A binder for this site on a PqqD family protein from Brevibacillus antibioticus faces a mixed chemical problem. Aspartates lie among aromatic and aliphatic side chains, so it has to cover greasy surface without stranding charged groups that would otherwise be in water.

The target sequence: MNLKYKIMETVSSVDIDGQRYLMDSKTANYFSLDPISIYVWEMLKESNDFETIVIRVVAEYNAQKEDVIVDIQSFIHDLIENGLLKVVS

The starting design, a nanobody: EVQLQESGGGLVQAGGSLRLSCAASGSTISSYTMGWYRQAPGKQREVVAVISPYGLTKYVDSVKGRFTISRDNAKNTVYLQMNSLKPEDTAVYYCNVRPRVQRGPGEWGKGTLVTVSS

Here is the predicted structure of the unmutated complex.
């Protein structure tokens, strides 16, 4: 199933000292992302479907598709668990 | 809470090799991203290498082909093998270990100094 996602409207991002922070105005929480997660986050901002993100990450990291799928699923799960992202399809 | 202990820094001649280690304790970190960052005098901290829980790696261009990041989940340890060292690699090297989405700034090591002489 090819899922699509939407970043929650209360979430914004800022770069401070070379690190990416996500800020949720609803909860007043903030979160930091590792550099690999930042790349996927930018793909979520530009594309809402899972298959497109996988294709781009495979190409960027010259990695095995199976490893990329598991990696992206783990990251997306964490975003949803923290209320930063939702499934829209 | 995760505690980080870095080791392996030191003085080395250009062309030499060093292996940095960062041991984590206080939690199993198999689902965490691990990485090495460095800060040279007068410069901002920059990423050197990062490894995801599932083996994806990212390197800064200046170290590609010379440095290798690896992880040993059984030992809760991340390594940075640094080969063909150059004076430009001189910096304090910091370990960072974090979940993919980390509430707050995450856990950083105290740093280990690497000095590469010509």

Residues are numbered sequentially along each chain, without an antibody numbering scheme. All structures and binding effects here are computed, and none has been measured. Each design is compared with the template, the best design up to that point.

What does S52Y do? S52, in the binder's CDR2, hydrogen bonds to target D71.

Prediction: The substitution is severely damaging. No reliable bound pose emerges, probably because a tyrosine ring cannot fit where the small serine reaches the aspartate. The starting design remains the template.

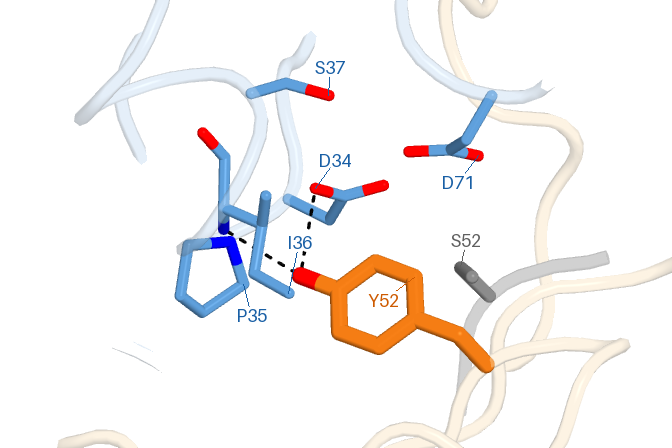
S52Y near target I36 and D71, with the old side chain gray, the new one orange and target residues blue. The close-ups each come from a single predicted structure, whose polar contacts are dashed; the text follows the consensus of the predictions, so the two can differ.

How do V101K and G104T fare together? In CDR3, V101 rests against target F31, F75, D78 and L79, while the backbone of G104 hydrogen bonds to target Y30 and S32.

Prediction: Affinity is much lower, and the complex cannot be modelled with confidence. Lysine may put a charge in a mostly hydrophobic pocket, or threonine may disturb the backbone pairing; the pair does not tell us which.

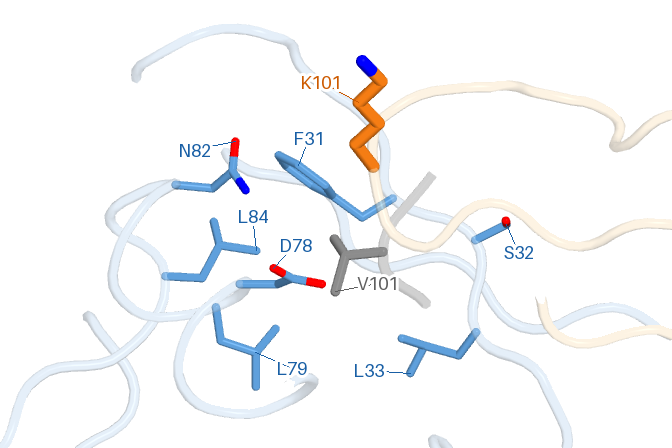
V101K among target F31, L33, D78 and L79.

What happens with R100H? The binder's R100, in CDR3, forms salt bridges with target D34 and D71, hydrogen bonds to S37 and touches F75.

Prediction: The change is advantageous, and this design becomes the template. H100 hydrogen bonds to target D34 and S37, pairs backbone to backbone with D34, and lies against S74 and F75. A compact polar ring seems to suit this spot well enough to outweigh the lost salt bridges.

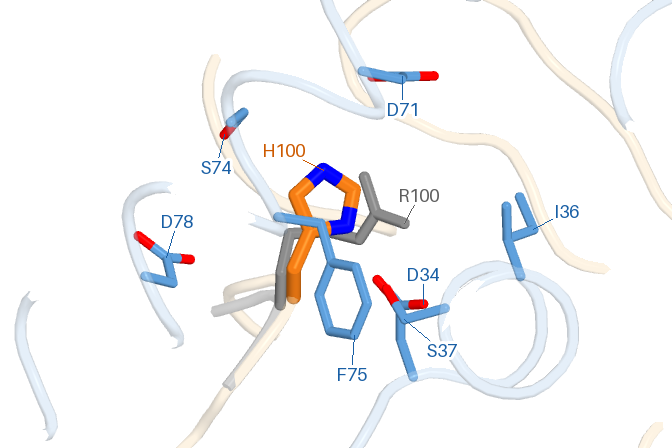
R100H beside target D34, S37, D71 and F75.

What about L56I with R98Q? L56, in CDR2, touches target I36, A63, D67 and V68. R98, in CDR3, hydrogen bonds to target S32 and lies along S32, L33 and D34.

Prediction: Affinity is higher, and both substitutions enter the template. I56 keeps target I36 and V68 but trades A63 and D67 for Y61 and D71, while Q98 preserves the bonds to S32. Isoleucine may fit the hydrophobic patch more snugly, though either change could account for the gain.

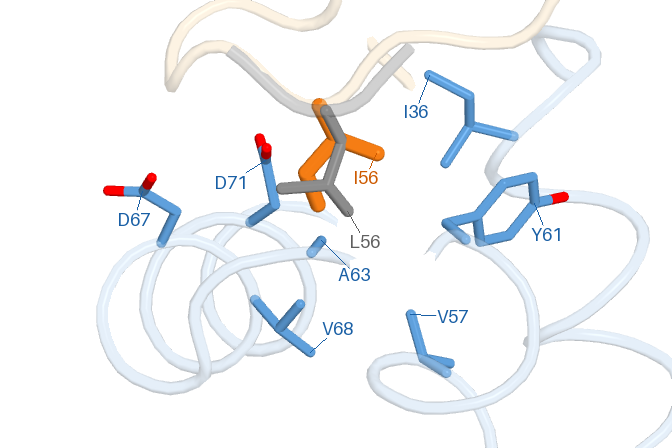
L56I with target I36, Y61, V68 and D71.

How does H100M compare? In the current template, H100 hydrogen bonds to target D34, S37 and D71 and contacts S74 and F75.

Prediction: Affinity drops sharply. Methionine keeps the backbone bond to target D34 and touches D71 and F75, but makes none of the side-chain hydrogen bonds. It likely covers these polar groups without satisfying them.

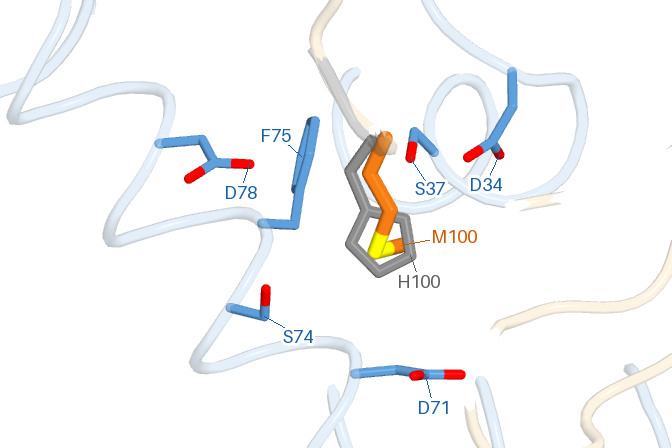
H100M near target D34, S37, D71 and F75.

What is the effect of I56E? The binder's I56 sits against target I36, Y61, V68 and D71.

Prediction: Glutamate is highly damaging, leaving no dependable pose. A plausible cause is a negative charge pressed into a hydrophobic patch with target D67 and D71 close by.

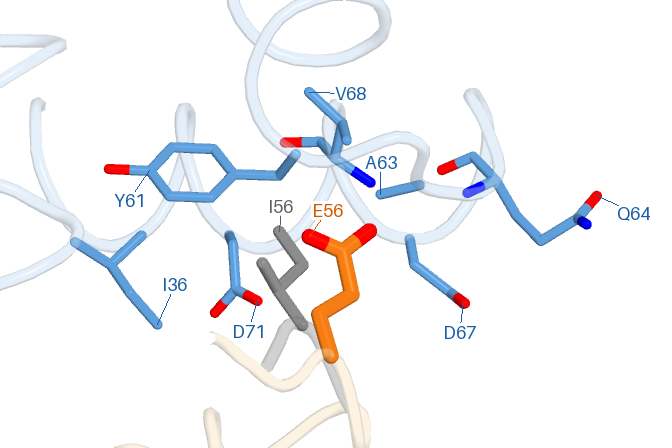
I56E laid onto the template's pose, near target I36, Y61, D67, V68 and D71.

What does V101Y do on its own? The binder's V101 now touches target F31, L33, F75, D78 and L79.

Prediction: This design has far lower affinity. Tyrosine reaches the same five residues and adds a hydrogen bond to target N82, so the contacts alone do not explain the loss. The pocket may be sized for a small nonpolar group, with a ring fitting only under strain.

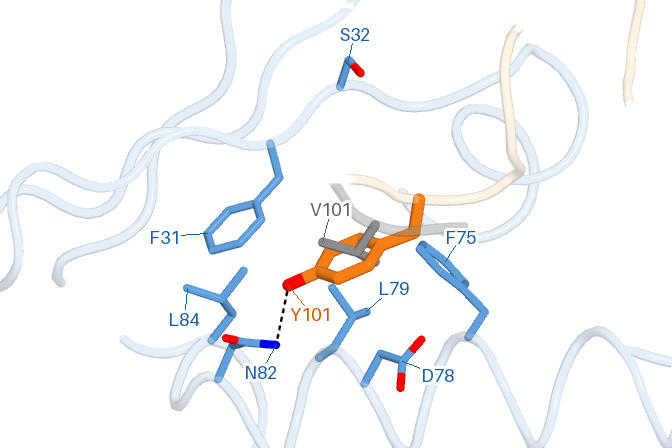
V101Y among target F31, F75, L79 and N82.

What happens when H100R restores the original residue? H100 bonds to target D34, S37 and D71, now with Q98 and I56 also present in the binder.

Prediction: The reversal is very damaging. The salt bridges to target D34 and D71 return, but the backbone bond to D34 and the contacts with S74 and F75 go, and binder Q98 loses its bonds to target S32. The longer side chain may shift the loop out of its close fit.

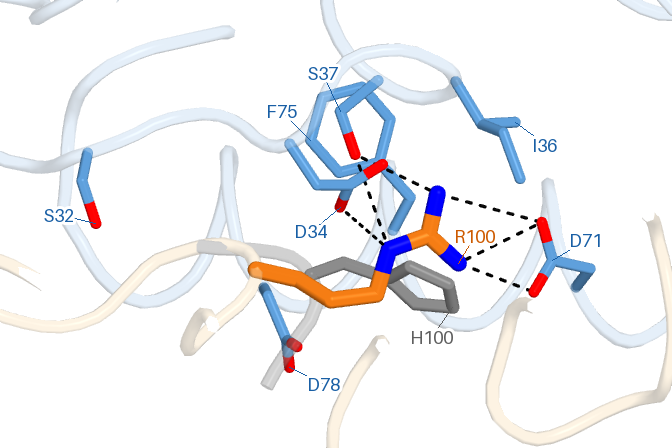
H100R beside target S32, D34, S37 and D71.

How does the pair I56L and G104V behave? I56 contacts target I36, Y61, V68 and D71, and G104 bonds through its backbone to target Y30 and S32.

Prediction: Affinity is substantially lower. Leucine returns to its earlier contacts, giving up target Y61 and D71. V104 touches target Y21, Y30, F31 and S32 but loses the hydrogen bond to S32. Both designs that replace G104 fare badly, hinting that the loop needs glycine, although each carries a second substitution.

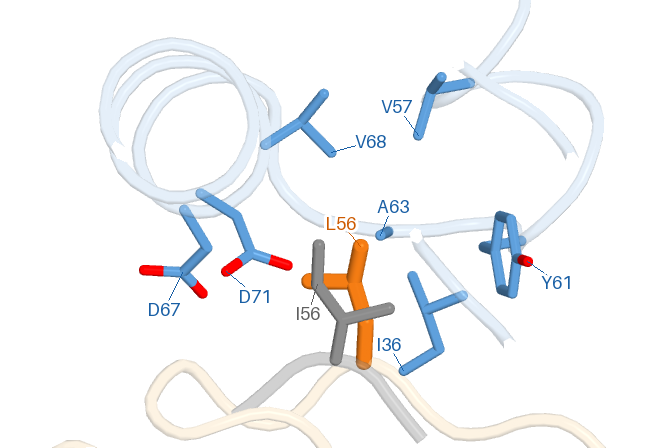
I56L with target I36, Y61, A63, D67 and V68.

What follows from K58I with R103T? K58, in CDR2, leans on target Y61. R103, in CDR3, hydrogen bonds to target N29 and rests on F31.

Prediction: The combination is damaging. I58 adds contacts with target P35 and I36, but binder I56 loses Y61. T103 keeps target F31 without the N29 bond. Either loss could outweigh the added hydrophobic contact.

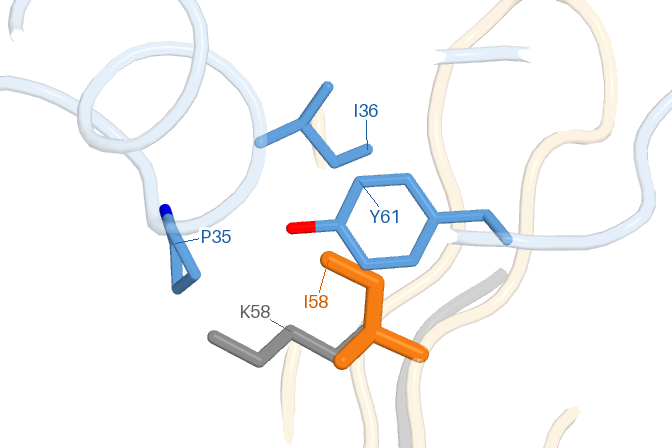
K58I near target P35, I36 and Y61.

What do S52V and T57S do together? S52 supplies a hydrogen bond to target D71, while T57, also in CDR2, only grazes target Y61.

Prediction: Affinity goes down. V52 has no hydroxyl for target D71 and merely brushes I36, and S57 makes no lasting contact. Binder V50 and I56 also lose touch with I36. The missing hydroxyl is a likely cause, but T57S may contribute.

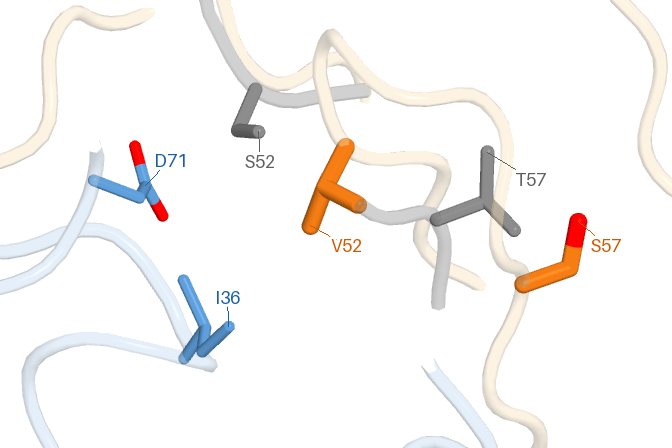
S52V and T57S, with target I36 and D71.

And T57I alone? The binder's T57 lies at the edge of the interface, hardly reaching target Y61.

Prediction: Isoleucine is advantageous and joins the template. It makes just as little contact, although binder Q98 gains a hydrogen bond to target Q19. Nothing local explains the improvement, which may be an indirect effect on the shape of CDR2.

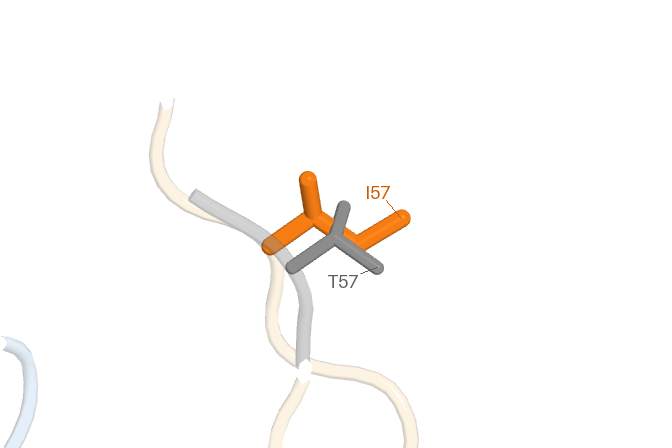
T57I, with no target residue close enough to be drawn.

What does R103I change? The binder's R103 bonds to target N29 and lies on F31.

Prediction: The result is lower affinity. As with threonine, the target F31 contact survives, the N29 bond disappears, and binder Q98 loses a bond to target S32. These β-branched residues may offer the loop nothing in return.

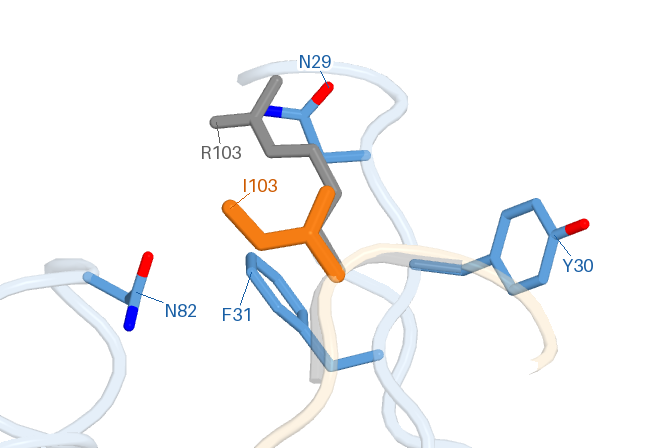
R103I beside target N29, Y30 and F31.

How does S52T fare? The hydroxyl of binder S52 still bonds to target D71.

Prediction: Threonine is tolerated, with affinity about the same, and the template keeps serine. T52 retains the bond and adds contact with target I36. Taken with the tyrosine and valine designs, this suggests a preference for a small side chain bearing a hydroxyl.

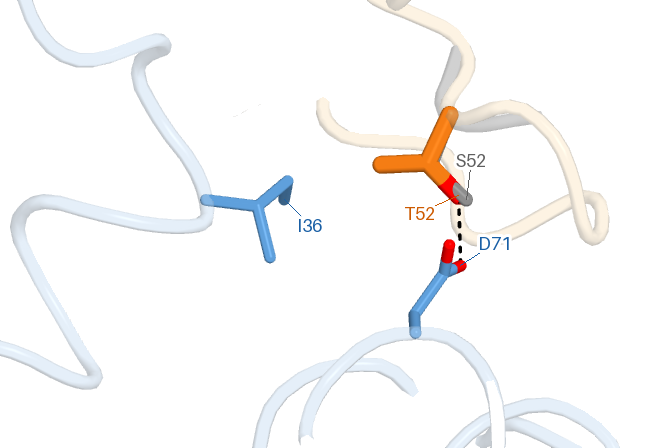
S52T with target I36 and D71.

What comes of combining M34L, S52T, P99R and R103P? The binder's M34, in CDR1, has no regular target contact, and P99, in CDR3, just brushes target D34. S52 bonds to target D71, and R103 engages target N29 and F31.

Prediction: Affinity rises, and all four are carried forward. L34 stays off the target, T52 again reaches target I36 and D71, R99 skims D34 and D78, and P103 rests on F31. The N29 bond and binder Q98's side-chain bond to target S32 are lost here too, so neither is essential. Proline may stiffen the loop, and arginine may suit the acidic surroundings, but no single substitution can take the credit.

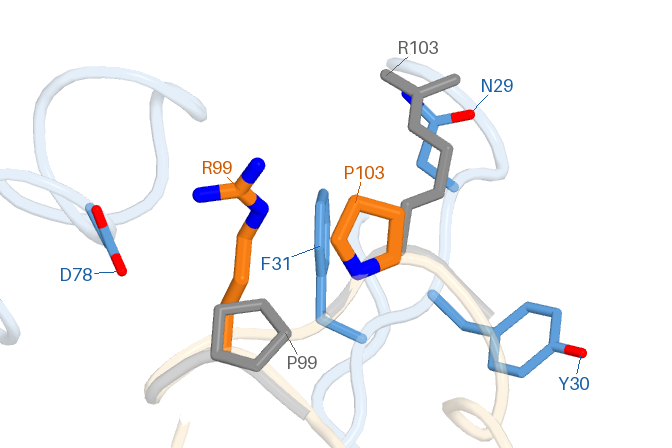
R103P and P99R with target N29, Y30, F31 and D78.

What is the effect of I56F? The binder's I56 still contacts target I36, Y61, V68 and D71.

Prediction: Phenylalanine is strongly damaging. It touches target I36, Y61 and A63 but loses V68 and D71, while binder V50 and T52 come away from I36. The ring is probably too bulky to settle into the patch.

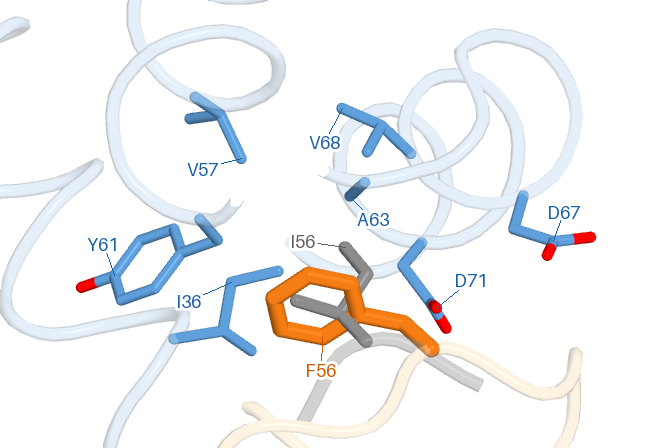
I56F among target I36, Y61, A63 and V68.

The best design overall carries M34L, S52T, L56I, T57I, R98Q, P99R, R100H and R103P. Its modelled interface is confident, and its predicted affinity is far higher than that of the starting design.

The final sequence: EVQLQESGGGLVQAGGSLRLSCAASGSTISSYTLGWYRQAPGKQREVVAVITPYGIIKYVDSVKGRFTISRDNAKNTVYLQMNSLKPEDTAVYYCNVQRHVQPGPGEWGKGTLVTVSS

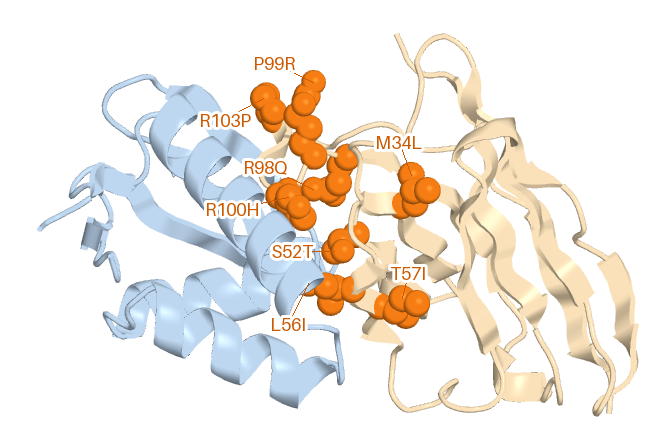
The final complex, with the target pale blue, the binder pale orange and the substituted side chains as orange spheres.

For this target, the predictions favor a close fit in CDR3 and CDR2. In CDR3, that means histidine at binder position 100 to hydrogen bond with target D34, S37 and D71, and a small hydrophobic residue such as valine at 101 for the pocket formed by target F31, L33, F75 and L79. Binder Q102 and G104 pair their backbones with the target strand at Y30 and S32, so glycine is the safer choice at 104. In CDR2, the predictions favor serine or threonine at 52 facing target D71, and isoleucine at 56 against target I36, Y61 and V68. Isoleucine at 57 also helps in the models, for unclear reasons.

They weigh against aromatic rings at binder positions 52, 56 and 101, glutamate at 56, methionine or arginine at 100, and isoleucine at 103. Despite the target's acidity, salt bridges from position 100 are predicted to be worth less than a compact side chain with well-placed hydrogen bonds.